The target is a leucine-rich repeat-containing N-terminal plant-type domain-containing protein from Salvia, represented here by what may be a single domain.

Target sequence: MLTSSAPLTDFTTDREALLAFKKAITVDTSGVLSKKWLTNTSICDWTGVSCGIKHHRVTALNLSNIGLHGNLTPHLGNLTFLRSLDISYNYFSGNIPSSIFNISRLELINLLGNKLSGSIPTNLVSLLNLQVLDLSSNNLTG

The binder is an 84-residue minibinder with this starting sequence: SKKKEKQDAKLKALKEFLEKNPDADVLPITLVLPKGEIENEESELLDKQFIREVIELVYEFLRKKRERGNNNPVDLTIFDIPEQ

Predicted complex (target, then binder):
């Protein structure tokens, strides 16, 4: 009746995706995720996370220039309401997961200034709402 | 429509640029989406189709570049900048 380990407004899929993102981080230099992404708080109050007012789904993930190292989890593709992804100027390596380019609502993708490698996923063509894309200053091969 | 004609002209210019620069490693592509006085569902659909066509041209270009053995790192930037 009264006891819940997670806020009732959190959408489980979004929470799981953000936790998977955090789990793929190998170094959190600034401590932002370790100190501010607390499991007993709403994901909508997590630093860098924005949610829609009515539906409470994650609409933005903005974690620019905070010293994050690791890989990008394919689970980010489950943030189906995401409009803005900015993780520029970090130290993310590995490939861009193609699942990110399945998030049809994306309007902004800023991956500038990381260590991403491999090819740019072919399903980029499916992002019909895209307004800004920056993949510069990585090691991507077309 | 005039919007469609402007978009088609920009697609043609982009295609010509890519043909003239087949091994470019830097693609700072400016998407100029007209912010005309009339915005409606038909106009927004044209913008989405235009964006898709731009991305398809870029991807075809990158695929051909890779097939020729050019695996240099690529800087791809696409911005939505209002038309002057």
């Amino acid at each position: 009746m009264l006891t819940s380990s997670a806020p009732l407004t959190d959408f489980t899929t979004d929470r799981e995706a953000l936790l998977a993102f955090k789990k793929a981080i190998t170094v959190d230099t600034s401590g932002v995720l370790s100190k501010k992404w607390l499991t007993n708080t709403s994901i909508c109050d997590w630093t860098g996370v924005s949610c829609g007012i009515k539906h409470h789904r994650v609409t933005a993930l903005n974690l620019s220039n905070i010293g994050l190292h690791g890989n990008l989890t394919p689970h980010l593709g489950n943030l189906t309401f995401l409009r803005s992804l900015d993780i520029s100027y970090n130290y993310f390596s590995g490939n861009i997961p193609s699942s990110i380019f399945n998030i049809s609502r994306l309007e902004l993708i800023n991956l500038l200034g990381n260590k991403l490698s491999g090819s740019i996923p072919t399903n980029l063509v499916s992002l019909l709402n895209l307004q800004v894309l920056d993949l510069s200053s990585n090691n991507l091969t077309g | 429509s005039k919007k469609k004609e402007k978009q088609d002209a920009k697609l043609k210019a982009l295609k010509e640029f890519l043909e003239k620069n087949p091994d470019a490693d830097v693609l700072p592509i400016t998407l100029v989406l007209p912010k005309g006085e009339i915005e409606n569902e038909e106009s927004e659909l044209l913008d989405k189709q235009f964006i898709r066509e731009v991305i398809e041209l870029v991807y075809e270009f990158l695929r051909k570049k890779r097939e020729r053995g050019n695996n240099n790192p690529v800087d791809l930037t696409i911005f939505d900048i209002p038309e002057q």

The site lies at the C-terminal end of the target sequence. It comprises a helical patch (T122, L124 and V125) with nearby L128, a short strand (V132 to D134), and a loop running to G142. The binder lays its second helix against the patch and pairs its second strand with the target's strand. All structures and changes in binding described here come from computation, with no experimental measurement.

## V74I+F79K

The binder mutant V74I+F79K outperforms the starting design in silico and becomes the parent, the design on which further edits are made. Binder loop residue 74 keeps its backbone hydrogen bond to target L140 while gaining a little nonpolar bulk. On the binder strand, F79 rests against target V132, whereas K79 only grazes Q131 and V132. These contacts do not explain the gain, and neither edit can be credited alone.

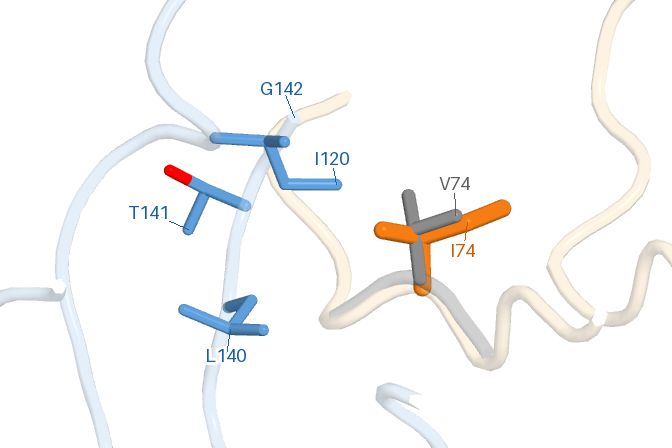
V74I beside target I120, L140, T141 and G142, with the old side chain gray, the new one orange and target residues blue. These views use one predicted model apiece and draw its polar contacts as dashes; some don't hold up in repeat predictions, and the text doesn't count them.

## K48D+L76Y

With K48D+L76Y, the modelled interface deteriorates sharply. In the parent, helix residue K48 lies against target L128 and hydrogen-bonds to N129, while strand residue L76 contacts target L133 and pairs with the backbone of L135. The mutant cannot be placed reliably. Tyrosine may crowd the paired strands, although the charge reversal at 48 could also contribute.

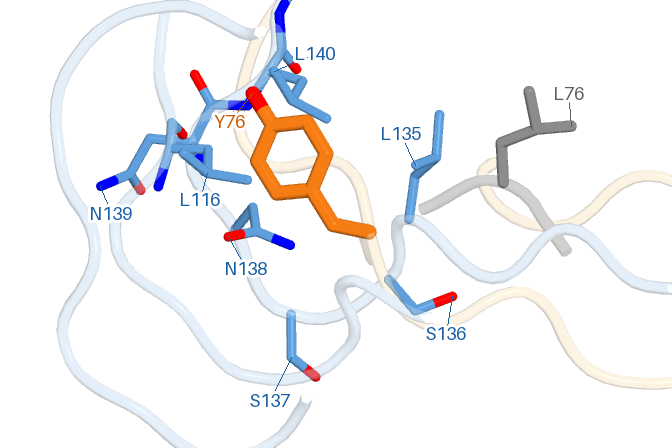
L76Y, overlaid on the parent's pose, near target L116 and L135 to T141.

## D75T

D75T is predicted to bind far more weakly. The parent's strand aspartate sits against target S136 and hydrogen-bonds to the backbone of S137; with threonine, no dependable binding arrangement emerges. A shorter, branched, neutral side chain plausibly cannot reproduce the carboxylate's hydrogen-bond geometry.

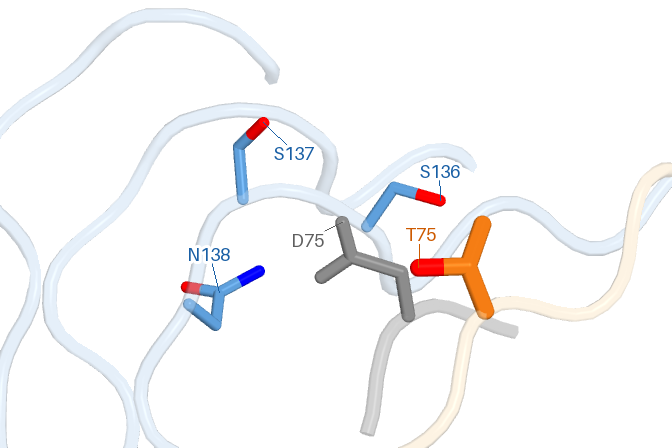
D75T, overlaid on the parent's pose, beside target S136, S137 and N138.

## E56D+L76M

E56D+L76M underperforms heavily in silico, and its position on the target is uncertain. The parent's helix residue E56 only brushes target V125, whereas L76 meets L133 within the strand pairing. This second loss involving L76 suggests that leucine's shape matters, but aspartate is also less favorable than glutamate in a helix.

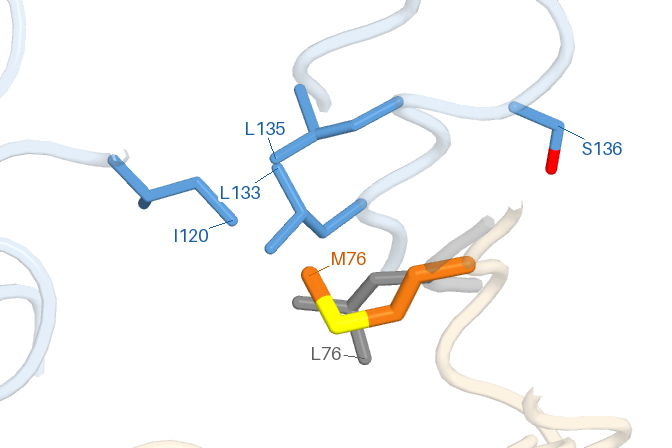
L76M among target I120, L133, L135 and S136.

## Y59L

The modelled interface improves greatly with Y59L, which is carried forward. On the binder helix, tyrosine spreads across target I120, P121, T122, L124 and V125 and hydrogen-bonds to the backbone of I120 and P121. Leucine touches only T122. Elsewhere, binder E56 settles against target V125 and binder R66 against G142, while binder T77 loses its hydrogen bond to D134. The smaller hydrophobic side chain may let the helix seat more comfortably, so extensive contact at one position need not mean a good overall fit.

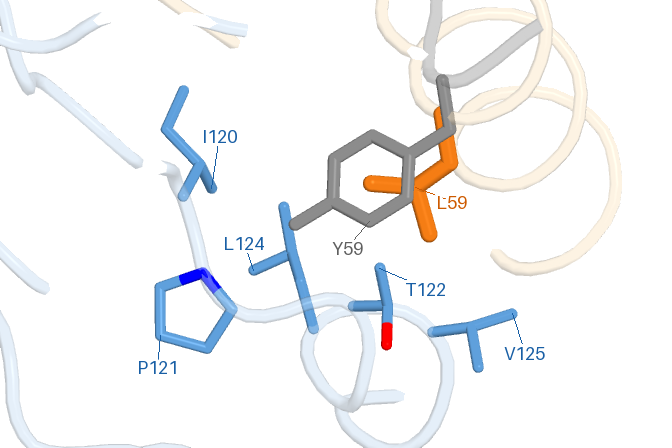
Y59L facing target I120, P121, T122, L124 and V125.

## K48T+L59Q

Much weaker binding is predicted for K48T+L59Q. These binder helix positions keep their respective target partners, L128 and T122, and binder T77 even regains its hydrogen bond to D134, so the contacts leave the loss unexplained. Placing a polar amide beside a largely nonpolar patch may be costly, though a contribution from T48 cannot be excluded.

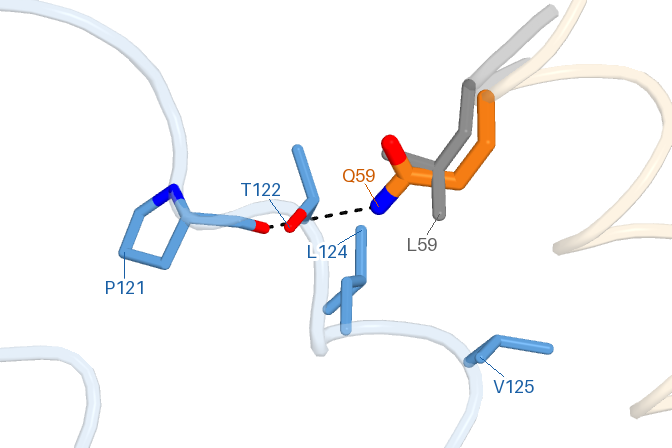
L59Q beside target P121, T122, L124 and V125.

## L59V+K79Q

L59V+K79Q underperforms the parent in silico. Valine touches target V125 as well as T122, binder L62 reaches I120, and binder K65 bonds to the backbone of T141. However, K79 forms a salt bridge with target D134 in this parent, and glutamine gives that up, merely skimming Q131 and V132. The lost charge pair or valine's poor fit to helical geometry could outweigh the added contacts.

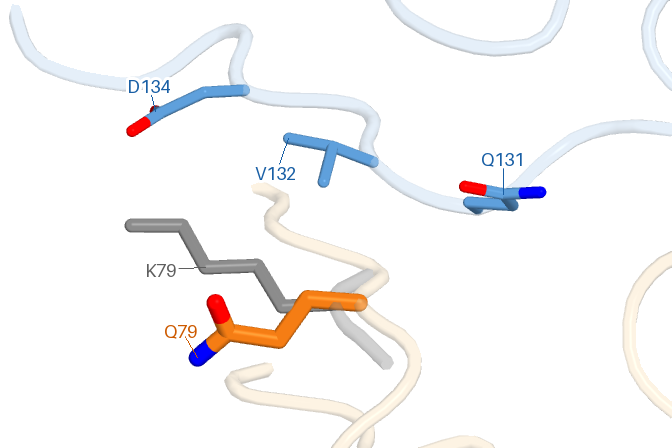
K79Q near target Q131, V132 and D134.

## I78M

I78M causes the modelled interface to deteriorate severely, leaving no trustworthy placement. In the parent, this strand isoleucine engages target L133 through both backbone hydrogen bonding and side-chain packing. Methionine is also hydrophobic, so the loss probably reflects shape: beta-branched isoleucine favors a strand, while methionine is longer and more flexible.

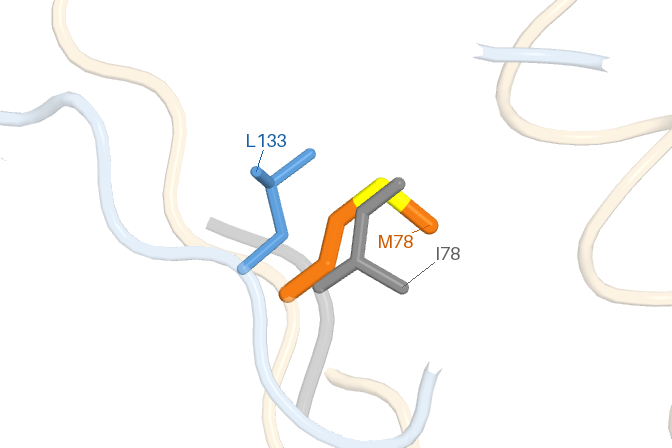
I78M opposite target L133.

## K65R+D80F

K65R+D80F is predicted to bind far more tightly and becomes the parent. On the binder helix, K65 has no consistent partner, whereas arginine hydrogen-bonds to the backbone of target T141. On the strand, F80 retains aspartate's backbone pairing and packing with target Q131. Binder T77 also recovers its hydrogen bond to D134. Arginine's reach and phenylalanine's broader nonpolar surface may each help, but their effects are not separated.

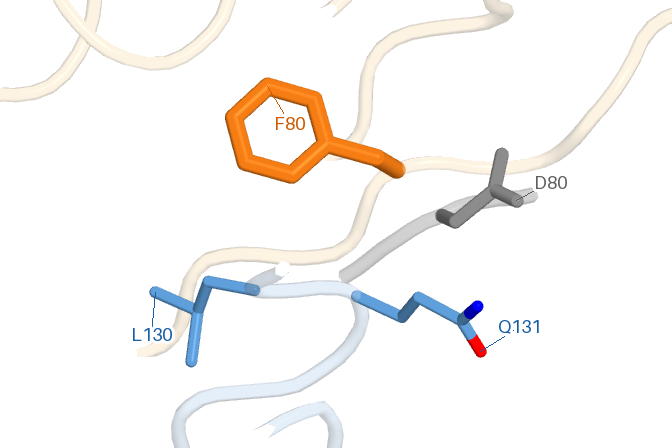
D80F beside target L130 and Q131.

## N71F

N71F leaves predicted binding essentially unchanged and is not retained. Asparagine and phenylalanine alike make only glancing contact with target T141, suggesting that this binder loop position is too peripheral to benefit from an aromatic ring.

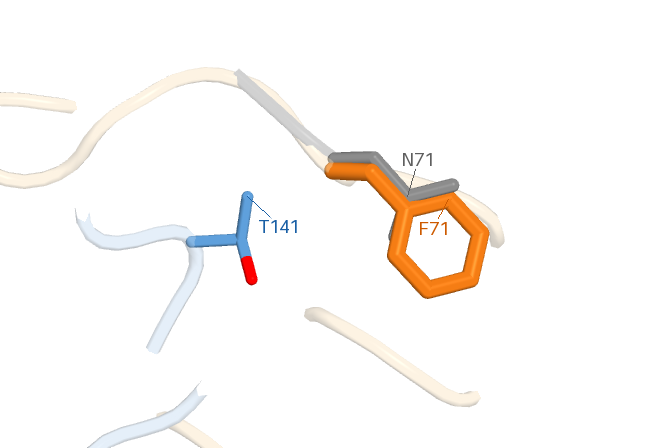
N71F near target T141.

## R65T+I78Y

In silico, R65T+I78Y underperforms by a wide margin. Threonine loses arginine's hydrogen bond to target T141. Tyrosine preserves the contacts with target L133 and extends to L130, but binder I74 no longer packs against L140, and binder T77 loses its hydrogen bonds to D134 and S136. The bulky ring may disturb the strand, compounding the loss at 65, although neither edit is tested alone.

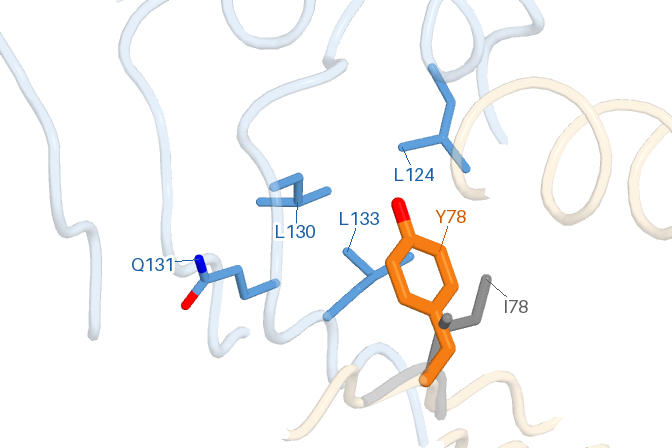
I78Y among target L124, L130, Q131 and L133.

## P73V

The modelled interface holds steady with P73V, and the parent is kept. Valine lies against target N139 as proline does, which implies that this binder loop does not depend on proline's rigid ring.

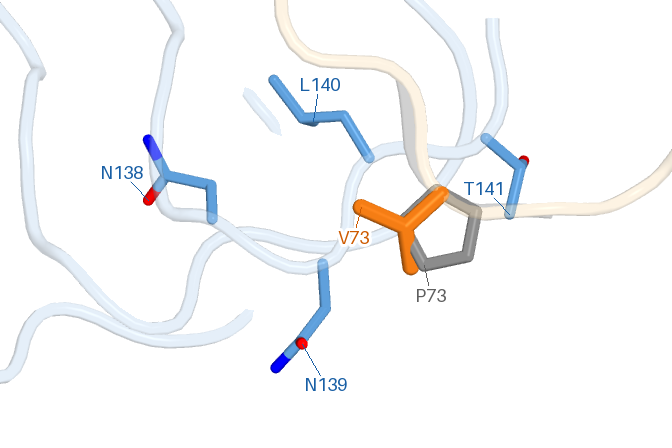
P73V alongside target N138 to T141.

## K48I

K48I performs on a par with the parent in silico and is set aside. Both side chains contact target L128 from the binder helix. Lysine's aliphatic stem may already supply the nonpolar surface that this contact can use.

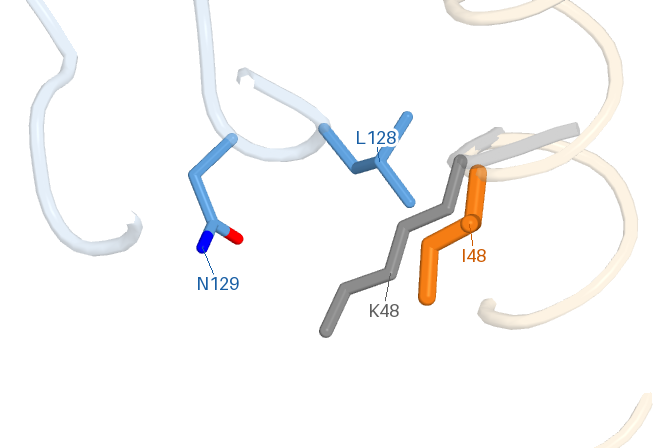
K48I beside target L128 and N129.

## N71T+K79I

No appreciable change in binding is predicted for N71T+K79I, so the parent stays. Binder loop residue 71 still grazes target T141, and strand residue 79 meets V132 as either lysine or isoleucine. K79 lacks the D134 salt bridge in this parent, which may explain why its charge appears dispensable.

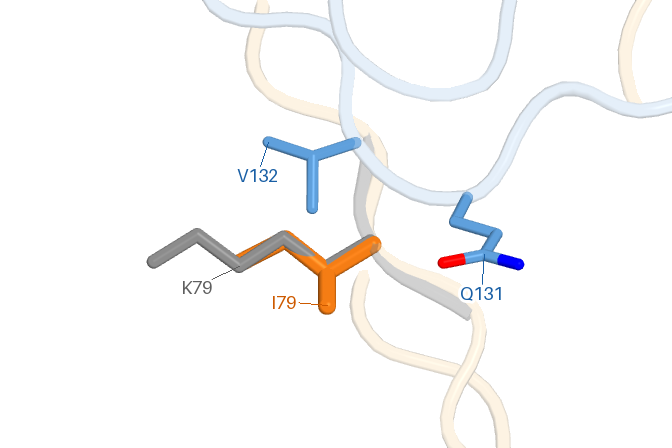
K79I next to target Q131 and V132.

## K48R+I55L

K48R+I55L roughly matches the parent in silico and is not adopted. On the binder helix, arginine maintains the contact with target L128, while leucine keeps L124 and V125 and adds L130. Binder I74 loses its packing against L140. Both edits conserve side-chain character, and the small shifts may offset one another.

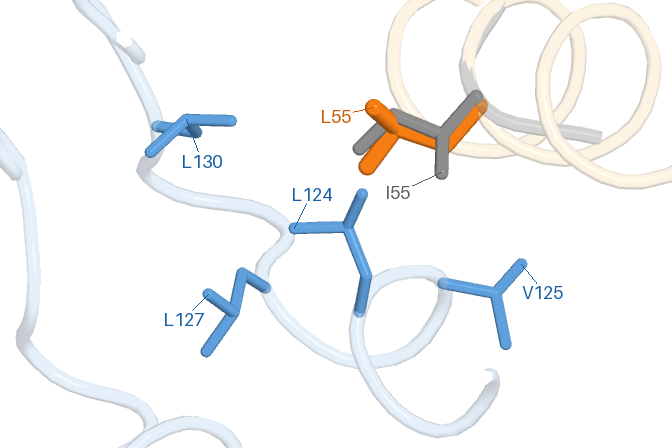
I55L facing target L124, V125, L127 and L130.

## P73N

Predicted binding stays level with P73N, and proline is retained. Asparagine adds a hydrogen bond to target N139 while preserving the packing there, and neighboring binder I74 gains contact with T141. A hydrogen bond in this loop may do little more than replace one with water.

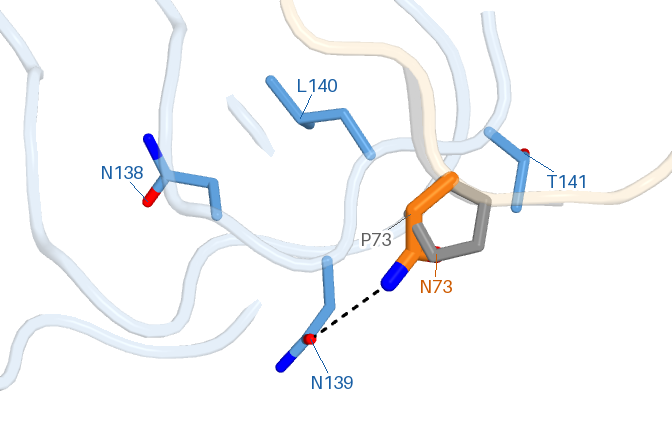
P73N alongside target N138 to T141.

## What the target asks of a binder

The best design carries Y59L+K65R+V74I+F79K+D80F. Its interface is modelled with confidence, and it is predicted to bind far more tightly than the starting design.

Its sequence is: SKKKEKQDAKLKALKEFLEKNPDADVLPITLVLPKGEIENEESELLDKQFIREVIELVLEFLRKRRERGNNNPIDLTIKFIPEQ

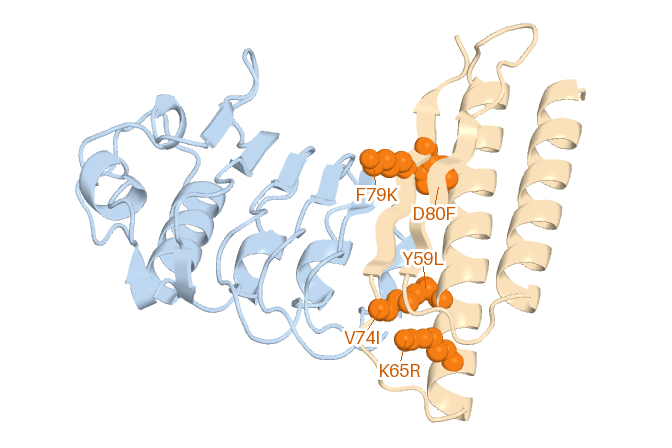
The whole final complex, with the target pale blue, the binder pale orange and side chains that differ from the start as orange spheres.

The predictions favor a binder whose residues 74 to 80 pair with the target backbone at L140, L135, L133 and Q131. The clearest side-chain preferences are aspartate at 75, bonding to target S137, and isoleucine at 78, against L133. Leucine at 76 also appears worth keeping, and T77 supplies a hydroxyl for target D134 and S136. Threonine at 75 and methionine at 78 are strongly disfavored, as are the double mutants containing tyrosine or methionine at 76 or tyrosine at 78.

On the binder helix, the predictions favor medium-sized aliphatic residues facing the target's helical patch: isoleucine or leucine at 55, and leucine over tyrosine at 59, where mutants bearing glutamine or valine also fare worse. Binder R65 and R66 reach the backbone of target T141 and G142, with the support for R65 shared with F80. Binder positions 48, 71, 73 and 79 tolerate several substitutions without predicted gain, making them the likeliest places for variation once the strand pairing and helix fit are preserved.